An arginine on one of the target's helices sits within reach of a cluster of acidic and polar side chains from a 94-residue minibinder. The target is an NAD-dependent epimerase/dehydratase domain-containing protein from Gammaproteobacteria.

Target: MDEQPLSRPGAHVKYAVLGATGLLGHHAARAIRAAGHDLVLIHRPSSQIQRLAYLEPECRVAEMLDHAGLERALRGLDGVIFSAGYYPSRPRRWQEEVASALGQTNPFYAACLQARVPRILYVGSAYAMPRHPQGLPGHEGLFYDSLPSGKSSYVLCKWALDEQAREQARNGLPVVIGIPGMVLGELDIGPTTGRVITAIGNGEMTHYVAGQRNVIDAAEAGRGLLMALERGRIGERYLLTGHNLEMADLTRRIAELLGQPAPQPMSMAMARALATLGRLRYRVSGQLPLLDETAIEVMAGGQFLDGRKAREELGFFSTTALDDTLLRAIDWFRDNGYFNA

Starting binder: SEDDKKMTEIEALAAQGTLEGSKEAAIGIFYLFRDLMINIFGKDLYDDLLRRLNAAKTDDEFKDVAEDIMEYVDEYILIVFGMADAQYTPKSRN

The two are predicted to dock like this:
Amino acid sequence: MDEQPLSRPGAHVKYAVLGATGLLGHHAARAIRAAGHDLVLIHRPSSQIQRLAYLEPECRVAEMLDHAGLERALRGLDGVIFSAGYYPSRPRRWQEEVASALGQTNPFYAACLQARVPRILYVGSAYAMPRHPQGLPGHEGLFYDSLPSGKSSYVLCKWALDEQAREQARNGLPVVIGIPGMVLGELDIGPTTGRVITAIGNGEMTHYVAGQRNVIDAAEAGRGLLMALERGRIGERYLLTGHNLEMADLTRRIAELLGQPAPQPMSMAMARALATLGRLRYRVSGQLPLLDETAIEVMAGGQFLDGRKAREELGFFSTTALDDTLLRAIDWFRDNGYFNA
Amino acid sequence: SEDDKKMTEIEALAAQGTLEGSKEAAIGIFYLFRDLMINIFGKDLYDDLLRRLNAAKTDDEFKDVAEDIMEYVDEYILIVFGMADAQYTPKSRN
């Protein structure tokens, strides 16, 4: 029997978001309300959710490691978007870092199983995917064959979390994986990905690393996550894509819109210097560097993304012009005091 | 390039695995890429970190300054390489 999505106005569907105080989670919550659904925010007691009060959510409190609290918070839902991001830790070995990342998400999946949540969207990362072997845009069918050797702890954690989500689906949990490009837009408290905008605007970013990026509008990404939750095939990845562009072009355009000098390309010698500082800390602390020179070169390459699967299977189309996304983010940052006077 | 040649020398110092090699490597980077380091730390913190690098006499003292350096450098790497996704909240710096 085919599963029918609840897409009509007036259907009383109840969706929750974890991580709604983050950029992407906030826009997912907005997408849920715009679709006419009931919105639940599941959050820690310490979370600053007042900024989302305008969405008139039902708020449920749970700690991430409190299995029983999570199960109670997940009851009575038609679906959940997990947008709680990677938490920094103090890794010495990638194995310990990966174990920590998986341990922080295991209670959520266990609670979803016990609460019988019928649809789960895990927000993943394109860093869990290898580059296309022929240099074409990356697509959802790209998997590491085994442990990604020579990658940073950051990449290894994203890989492991992707493997975990897919294993949960193979074991019977209704998990779909939504993978946005680089998300830019309004409501980027912190900022997170929008730090590239605030750093250029404040003269803090004099260099960029050359590479390929896919930039998606934050509101479109939020809508895409909801569409993947409702329409995605269980166990499948969906790339939620916007504009493929070089980092040089992105930073130049941001600088132009802000009236700032364009950043210059980072040289290999500069990248080697940053990697060397990380190795010096490793010698005295045992903390593995975030990136070494090899990982920096791999990350600097980035990749363009192929959005065809989401278009064909979800009906997801990105139509917002890059400048509109950037100006909306800039205006929001200006209105919220992120630029120096 | 000249910067590449100088980095090869700096990497050799770092590879010694000694306090003095580590100090010379870090100080070398601070001078070779002074403008980049000042952009990452700001002028006052750059001056303070450089002073502490020069003054460190033990691995524990070097560890303290290296951790402070990498707090800022790691955040800069995340920004510049586009590694901060929407779920990550980087530390604030002035």

That arginine is the target's Arg272, held by the binder's Asp4, Thr8 and Glu11. The binder's long last helix lies against the target's Leu274 to Ser285, and its tail runs into a pocket lined by the target's Leu23, Val123 and Lys158. Nothing here is measured: the structures are computed, and each edit's effect is inferred from its predicted interface. Every edit is to the binder, starting from the best design so far, the parent sequence.

Trial 1 combines Ala66 to Trp with Gln87 to Thr. The alanine touches the target's Arg281, and the glutamine its Ser83, Gly85 and Val123. Affinity probably stays level with the parent sequence. Trp66 hydrogen-bonds to the target's Leu277 backbone but takes over from other binder residues at its Leu280, while Thr87 only grazes the pocket. Gains and losses may cancel.

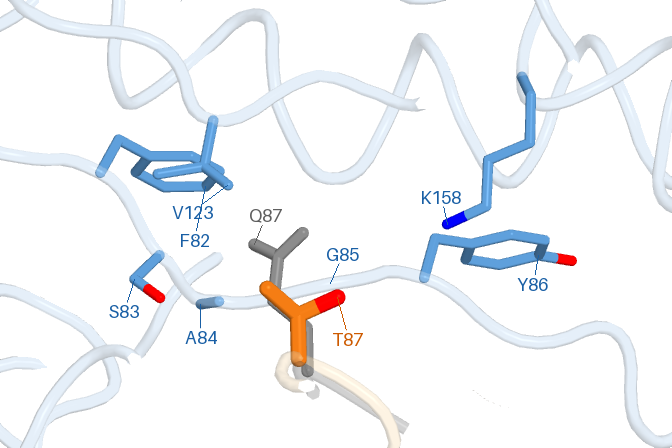
Gln87 to Thr near the target's Ser83, Gly85 and Val123, with the old side chain gray, the new one orange and target residues blue. Dashes in these pictures mark polar contacts in a single prediction; the text follows the consensus of the predictions, so the two can differ.

Trial 2 changes Gln87 to Asn, shortening the amide in that pocket. Binding holds steady, per the model. Asn87 hydrogen-bonds to the target's Ser83 and Tyr87, perhaps compensating for lost packing.

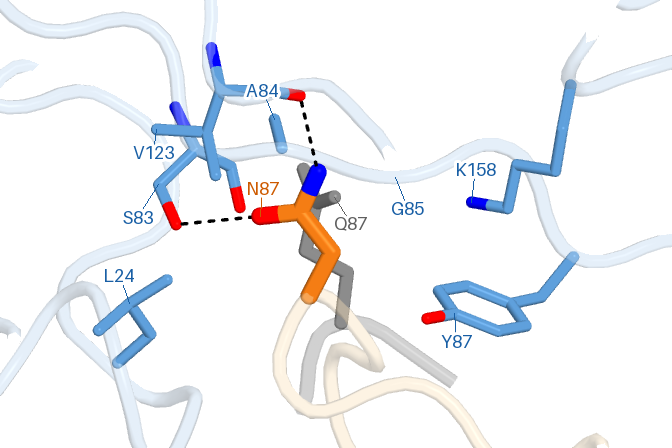
Gln87 to Asn beside the target's Ser83, Gly85 and Tyr87.

Trial 3 pairs Thr8 to Asn with Ile29 to Trp. The threonine hydrogen-bonds to the target's Arg272, and the isoleucine rests against its Ala273, Thr276 and Leu277. This form is predicted to perform far worse than the parent sequence. Trp29 keeps the same neighbours, but Asn8 and the binder's Asp4 both release the arginine. Lost polar bonds or crowding by the indole could be responsible.

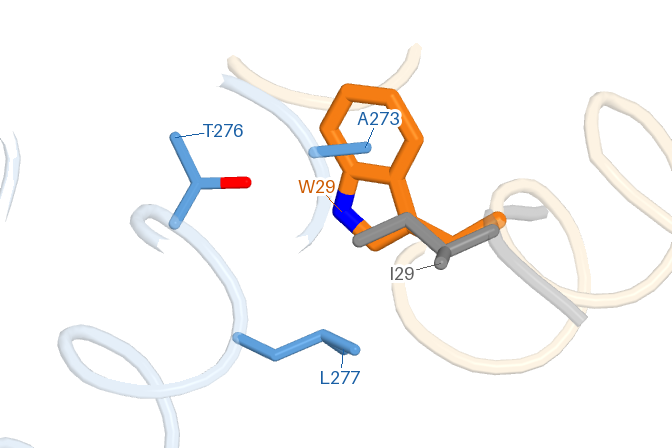
Ile29 to Trp against the target's Ala273, Thr276 and Leu277.

Trial 4 makes Thr58 to Asn and Glu61 to Asp, where neither residue has steady contact with the target. The variant shows essentially unchanged predicted binding. The replacements also stay clear of the interface, which likely explains it.

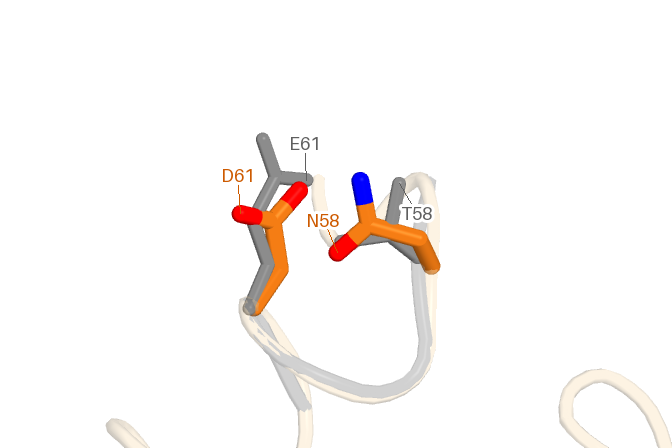
Thr58 to Asn and Glu61 to Asp, with the old binder laid onto the new pose and no target residue close enough to draw.

Trial 5 changes Ala84 to Tyr, where the small methyl group just brushes the target's Thr192 and Thr193. The edit improves predicted affinity and joins the parent sequence. Tyr84 lies against the target's Thr192 and Arg195 and hydrogen-bonds to the latter, while the binder's Ala86 gains a backbone bond to the target's Leu23. The ring probably fills spare room and steadies the tail.

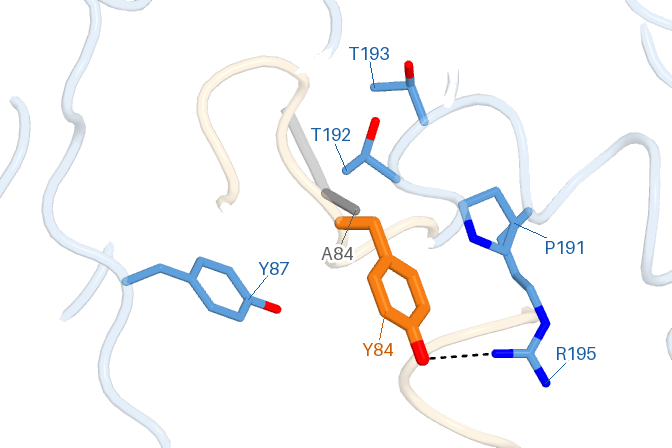
Ala84 to Tyr beside the target's Thr192, Thr193 and Arg195.

Trial 6 changes Met83 to Gln. The methionine leans on the target's Leu290 and Met299, with a backbone bond to its Tyr87. Following the edit, the binder is expected to bind about as strongly as before. Gln83 settles against the target's Tyr127 and Tyr154, and the binder's Tyr84 changes partners, suggesting that the tail has comparable alternative arrangements.

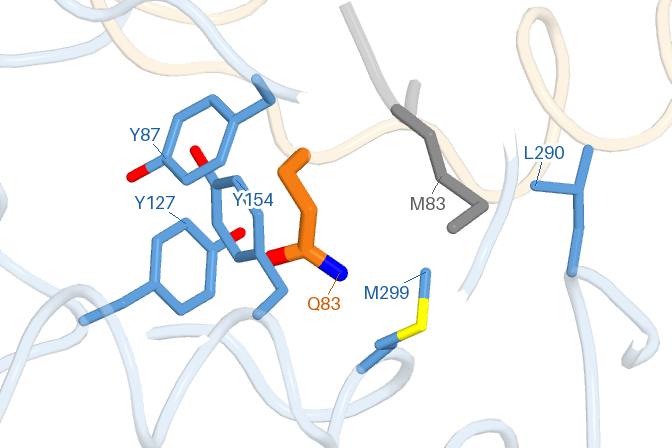
Met83 to Gln among the target's Tyr127, Tyr154, Leu290 and Met299.

Trial 7 changes Thr8 to Ser, at the hydrogen bond to the target's Arg272. Affinity probably remains level with the parent sequence. Serine preserves the bond, so the threonine's methyl group seems dispensable.

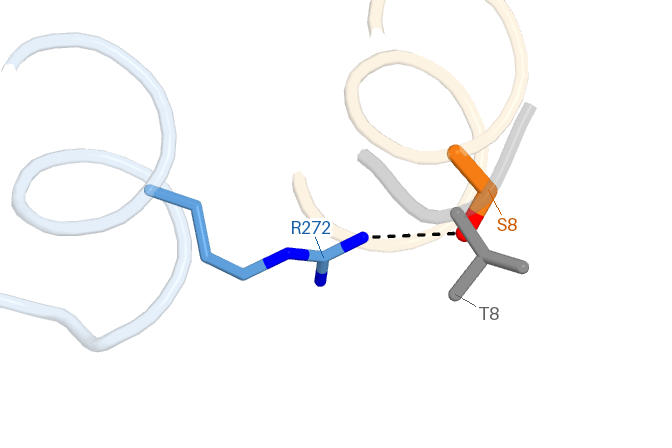
Thr8 to Ser next to the target's Arg272.

Trial 8 combines Lys63 to Leu with Glu75 to Asp. The lysine lies against the target's Val284 and Ser285, and the glutamate forms a salt bridge with its Arg195. Binding rises, per the model, and both edits are carried forward. Each new residue keeps the old partners, and the binder's Asp74 gains a salt bridge to the target's Arg90. Leucine may suit the nonpolar valine, or the shorter acid may seat the helix differently; their shares cannot be separated.

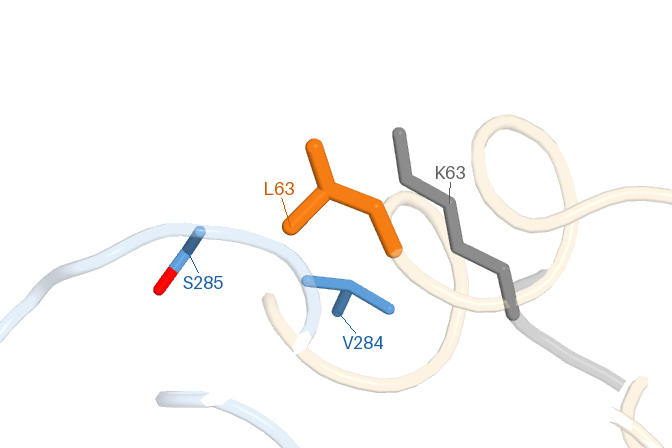
Lys63 to Leu against the target's Val284 and Ser285.

Trial 9 pairs Tyr76 to Leu with Gln87 to Phe. The tyrosine touches the target's Leu274 and hydrogen-bonds to its Thr206, while the glutamine contacts its Gly85 and Val123. This form is predicted to perform far worse than the parent sequence. The pose shifts, Phe87 ends up at the target's Val298, and the hydrogen bonds to its Thr206 disappear. The ring may not fit the pocket, though the missing tyrosine hydroxyl could also matter.

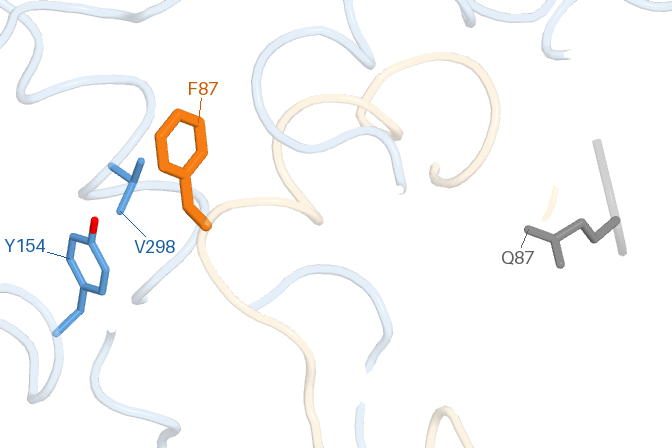
Gln87 to Phe near the target's Tyr154 and Val298, with the old binder laid onto the new pose.

Trial 10 changes Ala15 to Asp, at a position without steady target contact. The variant shows about the same computed binding. Asp15 does form a salt bridge with the target's Arg279, but such pairs at an interface's edge often gain little, because water already satisfies both charges.

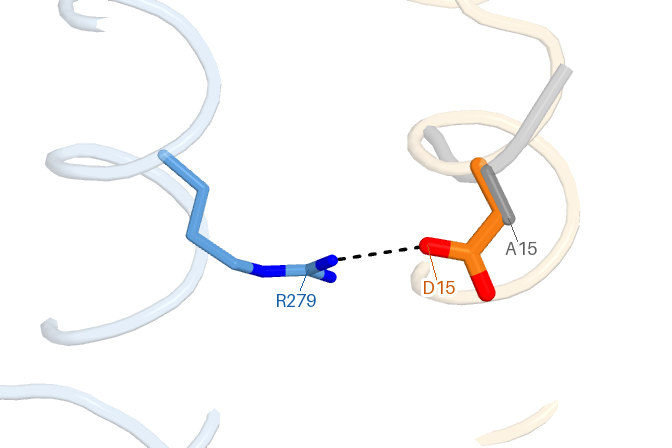
Ala15 to Asp beside the target's Arg279.

Trial 11 makes Leu63 to Lys and Arg93 to Lys. The leucine touches the target's Val284 and Ser285, while the arginine has no lasting partner there. The pair weakens predicted affinity. Lys63 keeps the same neighbours and Lys93 stays free. This points toward a nonpolar preference at position 63, although the second edit prevents a firm assignment.

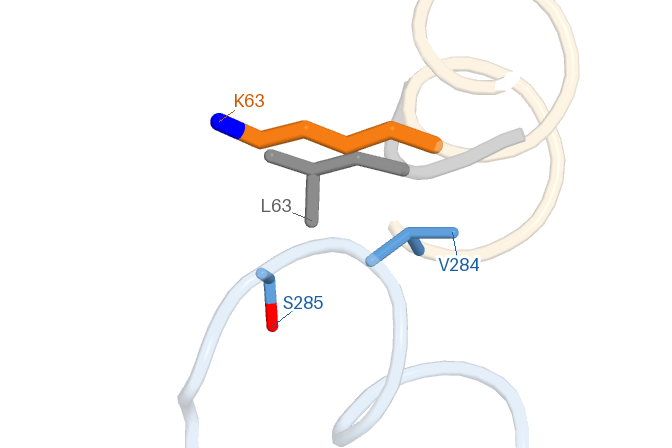
Leu63 to Lys against the target's Val284 and Ser285.

Trial 12 combines Gly17 to Glu with Thr89 to Ile. The glycine skims the target's Arg283, and the threonine its Tyr87, Gly190 and Thr192. Following these edits, the binder is expected to bind more weakly. Glu17 meets the arginine without a salt bridge, Ile89 finds no steady partner, and the binder's Ala86 loses the target's Leu23. A disturbed tail is plausible, as is strain from replacing a loop glycine.

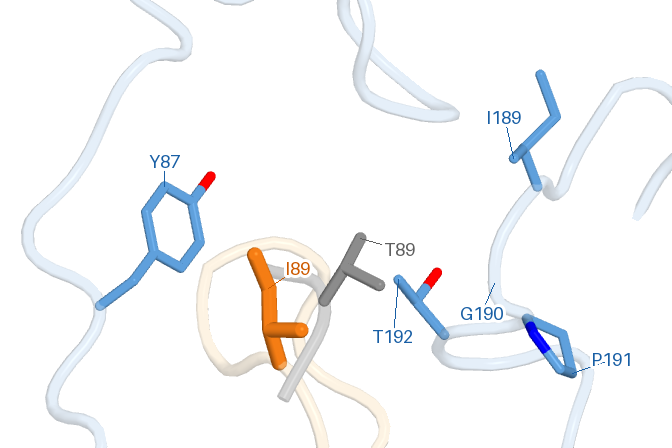
Thr89 to Ile near the target's Tyr87, Gly190 and Thr192.

Trial 13 puts Gln87 to Asn into the current parent sequence, where the glutamine touches the target's Gly85 and Val123. Affinity probably sinks far below that of the parent sequence. Asn87 retains only the glycine, without the hydrogen bonds of trial 2, and the binder's Ala86 loses its backbone bond to the target's Leu23. The intervening edits may have set the tail where glutamine's reach matters more.

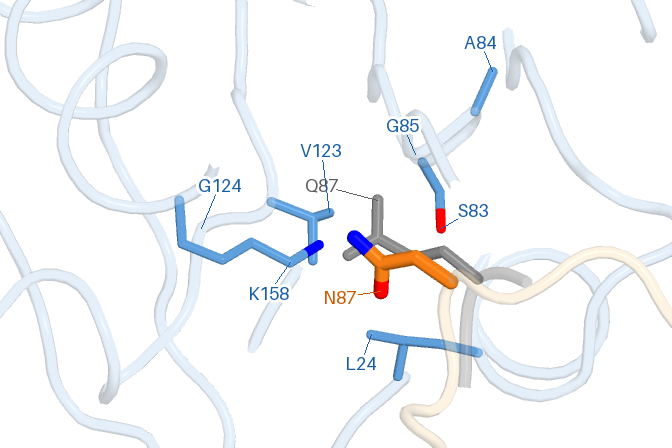
Gln87 to Asn among the target's Ser83, Gly85 and Val123.

Trial 14 changes Leu78 to Met, against the target's Leu290. Binding rises, per the model, and the edit enters the parent sequence. Met78 keeps that partner, while the binder's Asn39 gains bonds to the backbone of the target's Gly203 and Thr206, and the binder's Ile79 reaches the target's Val196. A flexible, unbranched side chain may let the helix settle better, though the local contacts alone do not explain the gain.

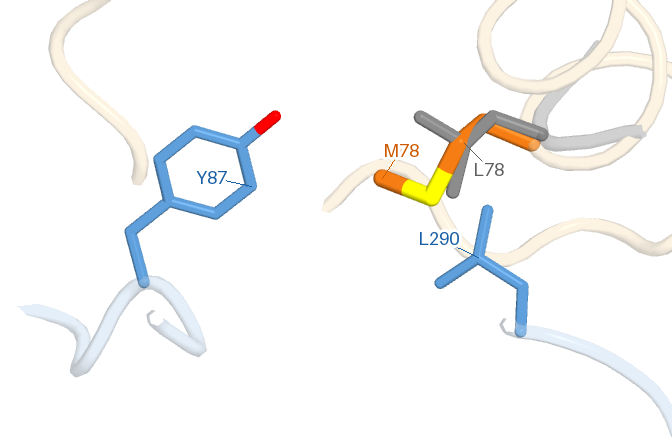
Leu78 to Met beside the target's Tyr87 and Leu290.

Trial 15 pairs Asp75 to Glu with Gln87 to Asn. The aspartate bridges to the target's Arg195, and the glutamine contacts its Ser83, Gly85 and Val123. This form is predicted to perform far worse than the parent sequence. Glu75 keeps the bridge and Asn87 makes a backbone bond to the target's Gly85, but the binder's Asp74 loses the target's Arg90. Given trial 13, the asparagine is the likelier cause.

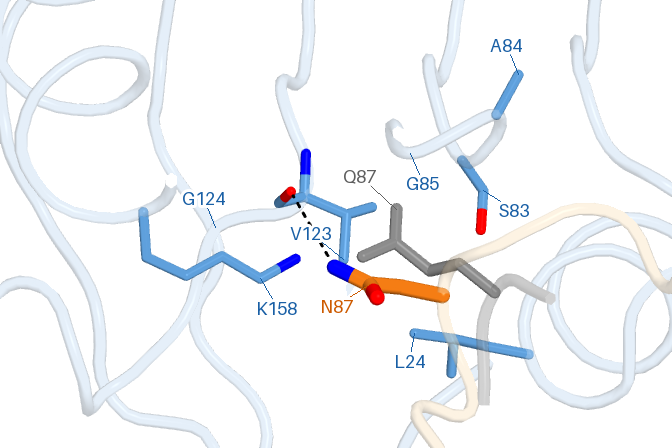
Gln87 to Asn near the target's Gly85, Val123 and Lys158.

Trial 16 makes Gln87 to Asn alone, with the glutamine again touching the target's Ser83, Gly85 and Val123. The variant shows greatly reduced predicted binding. Asn87 holds only the glycine, apparently too short to span the pocket in this setting. A large drop therefore needs no edit at position 75.

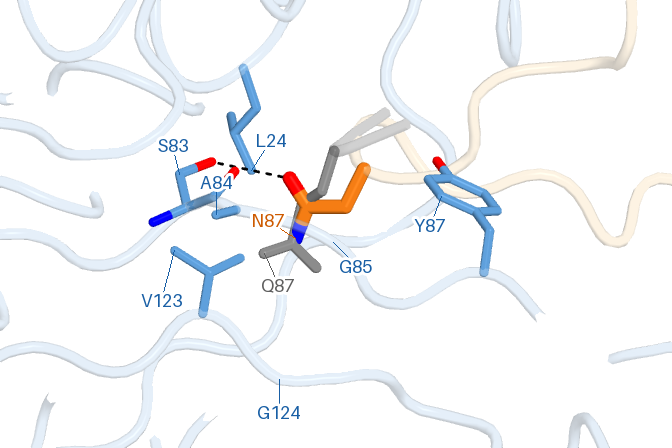
Gln87 to Asn beside the target's Ser83, Gly85, Tyr87 and Val123.

Trial 17 changes Leu63 to Ile, where the leucine meets the target's Val284 and Ser285. The edit leaves predicted affinity roughly as is, and leucine stays. Ile63 keeps the valine contact, while bonds to the target's Arg283 rearrange. Nonpolar character seems to matter more here than exact shape.

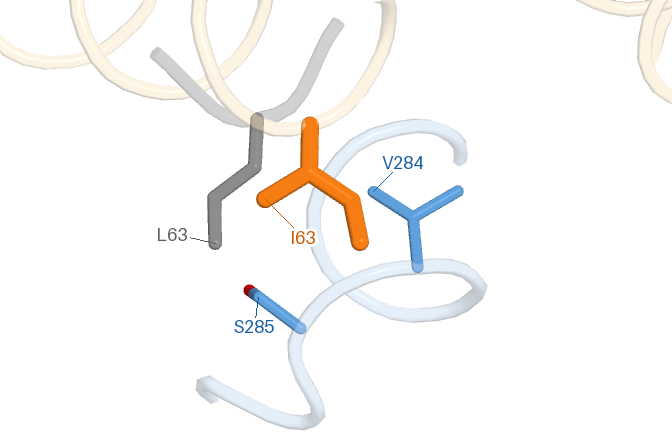
Leu63 to Ile next to the target's Val284 and Ser285.

The best design comes from trial 14 and carries Lys63 to Leu, Glu75 to Asp, Leu78 to Met and Ala84 to Tyr. Its predicted binding is far better than the starting binder's, with a confidently modelled interface.

Final binder: SEDDKKMTEIEALAAQGTLEGSKEAAIGIFYLFRDLMINIFGKDLYDDLLRRLNAAKTDDEFLDVAEDIMEYVDDYIMIVFGMYDAQYTPKSRN

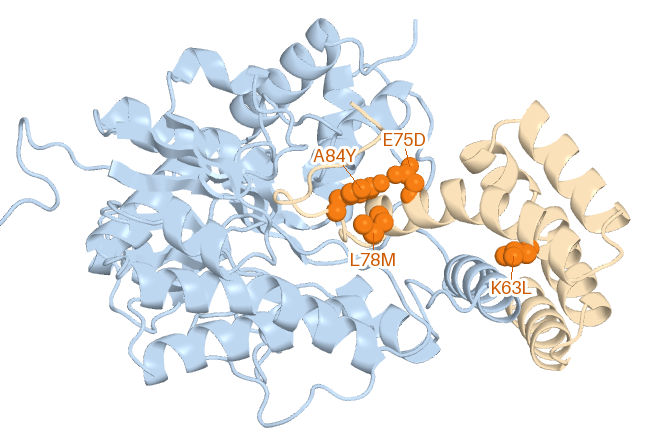
The final complex, with the target pale blue, the binder pale orange and side chains that differ from the start as orange spheres.

For this target, the predictions favor a nonpolar binder face ringed by acids. The binder's Ile29, Phe33, Phe62, Met70, Ile77 and Phe81 cover the target's hydrophobic surface, while acids at binder positions 4, 11, 59, 74 and 75 meet its arginines and Asp85 meets its Lys158. Most of these are supported by modelled contacts alone. The trials favor tyrosine at binder position 84, methionine at 78 and, less certainly, leucine or isoleucine at 63; threonine and serine both serve at 8.

The predictions also favor keeping the binder's Gln87, since asparagine is tolerated only in the starting design. Bulky aromatics at binder positions 29 and 87, loss of the hydroxyl at 8 or 76, and the combined loop edits at 17 and 89 are best avoided, though each appears only in a paired trial. An extra peripheral salt bridge, as at binder position 15, brings no evident predicted gain.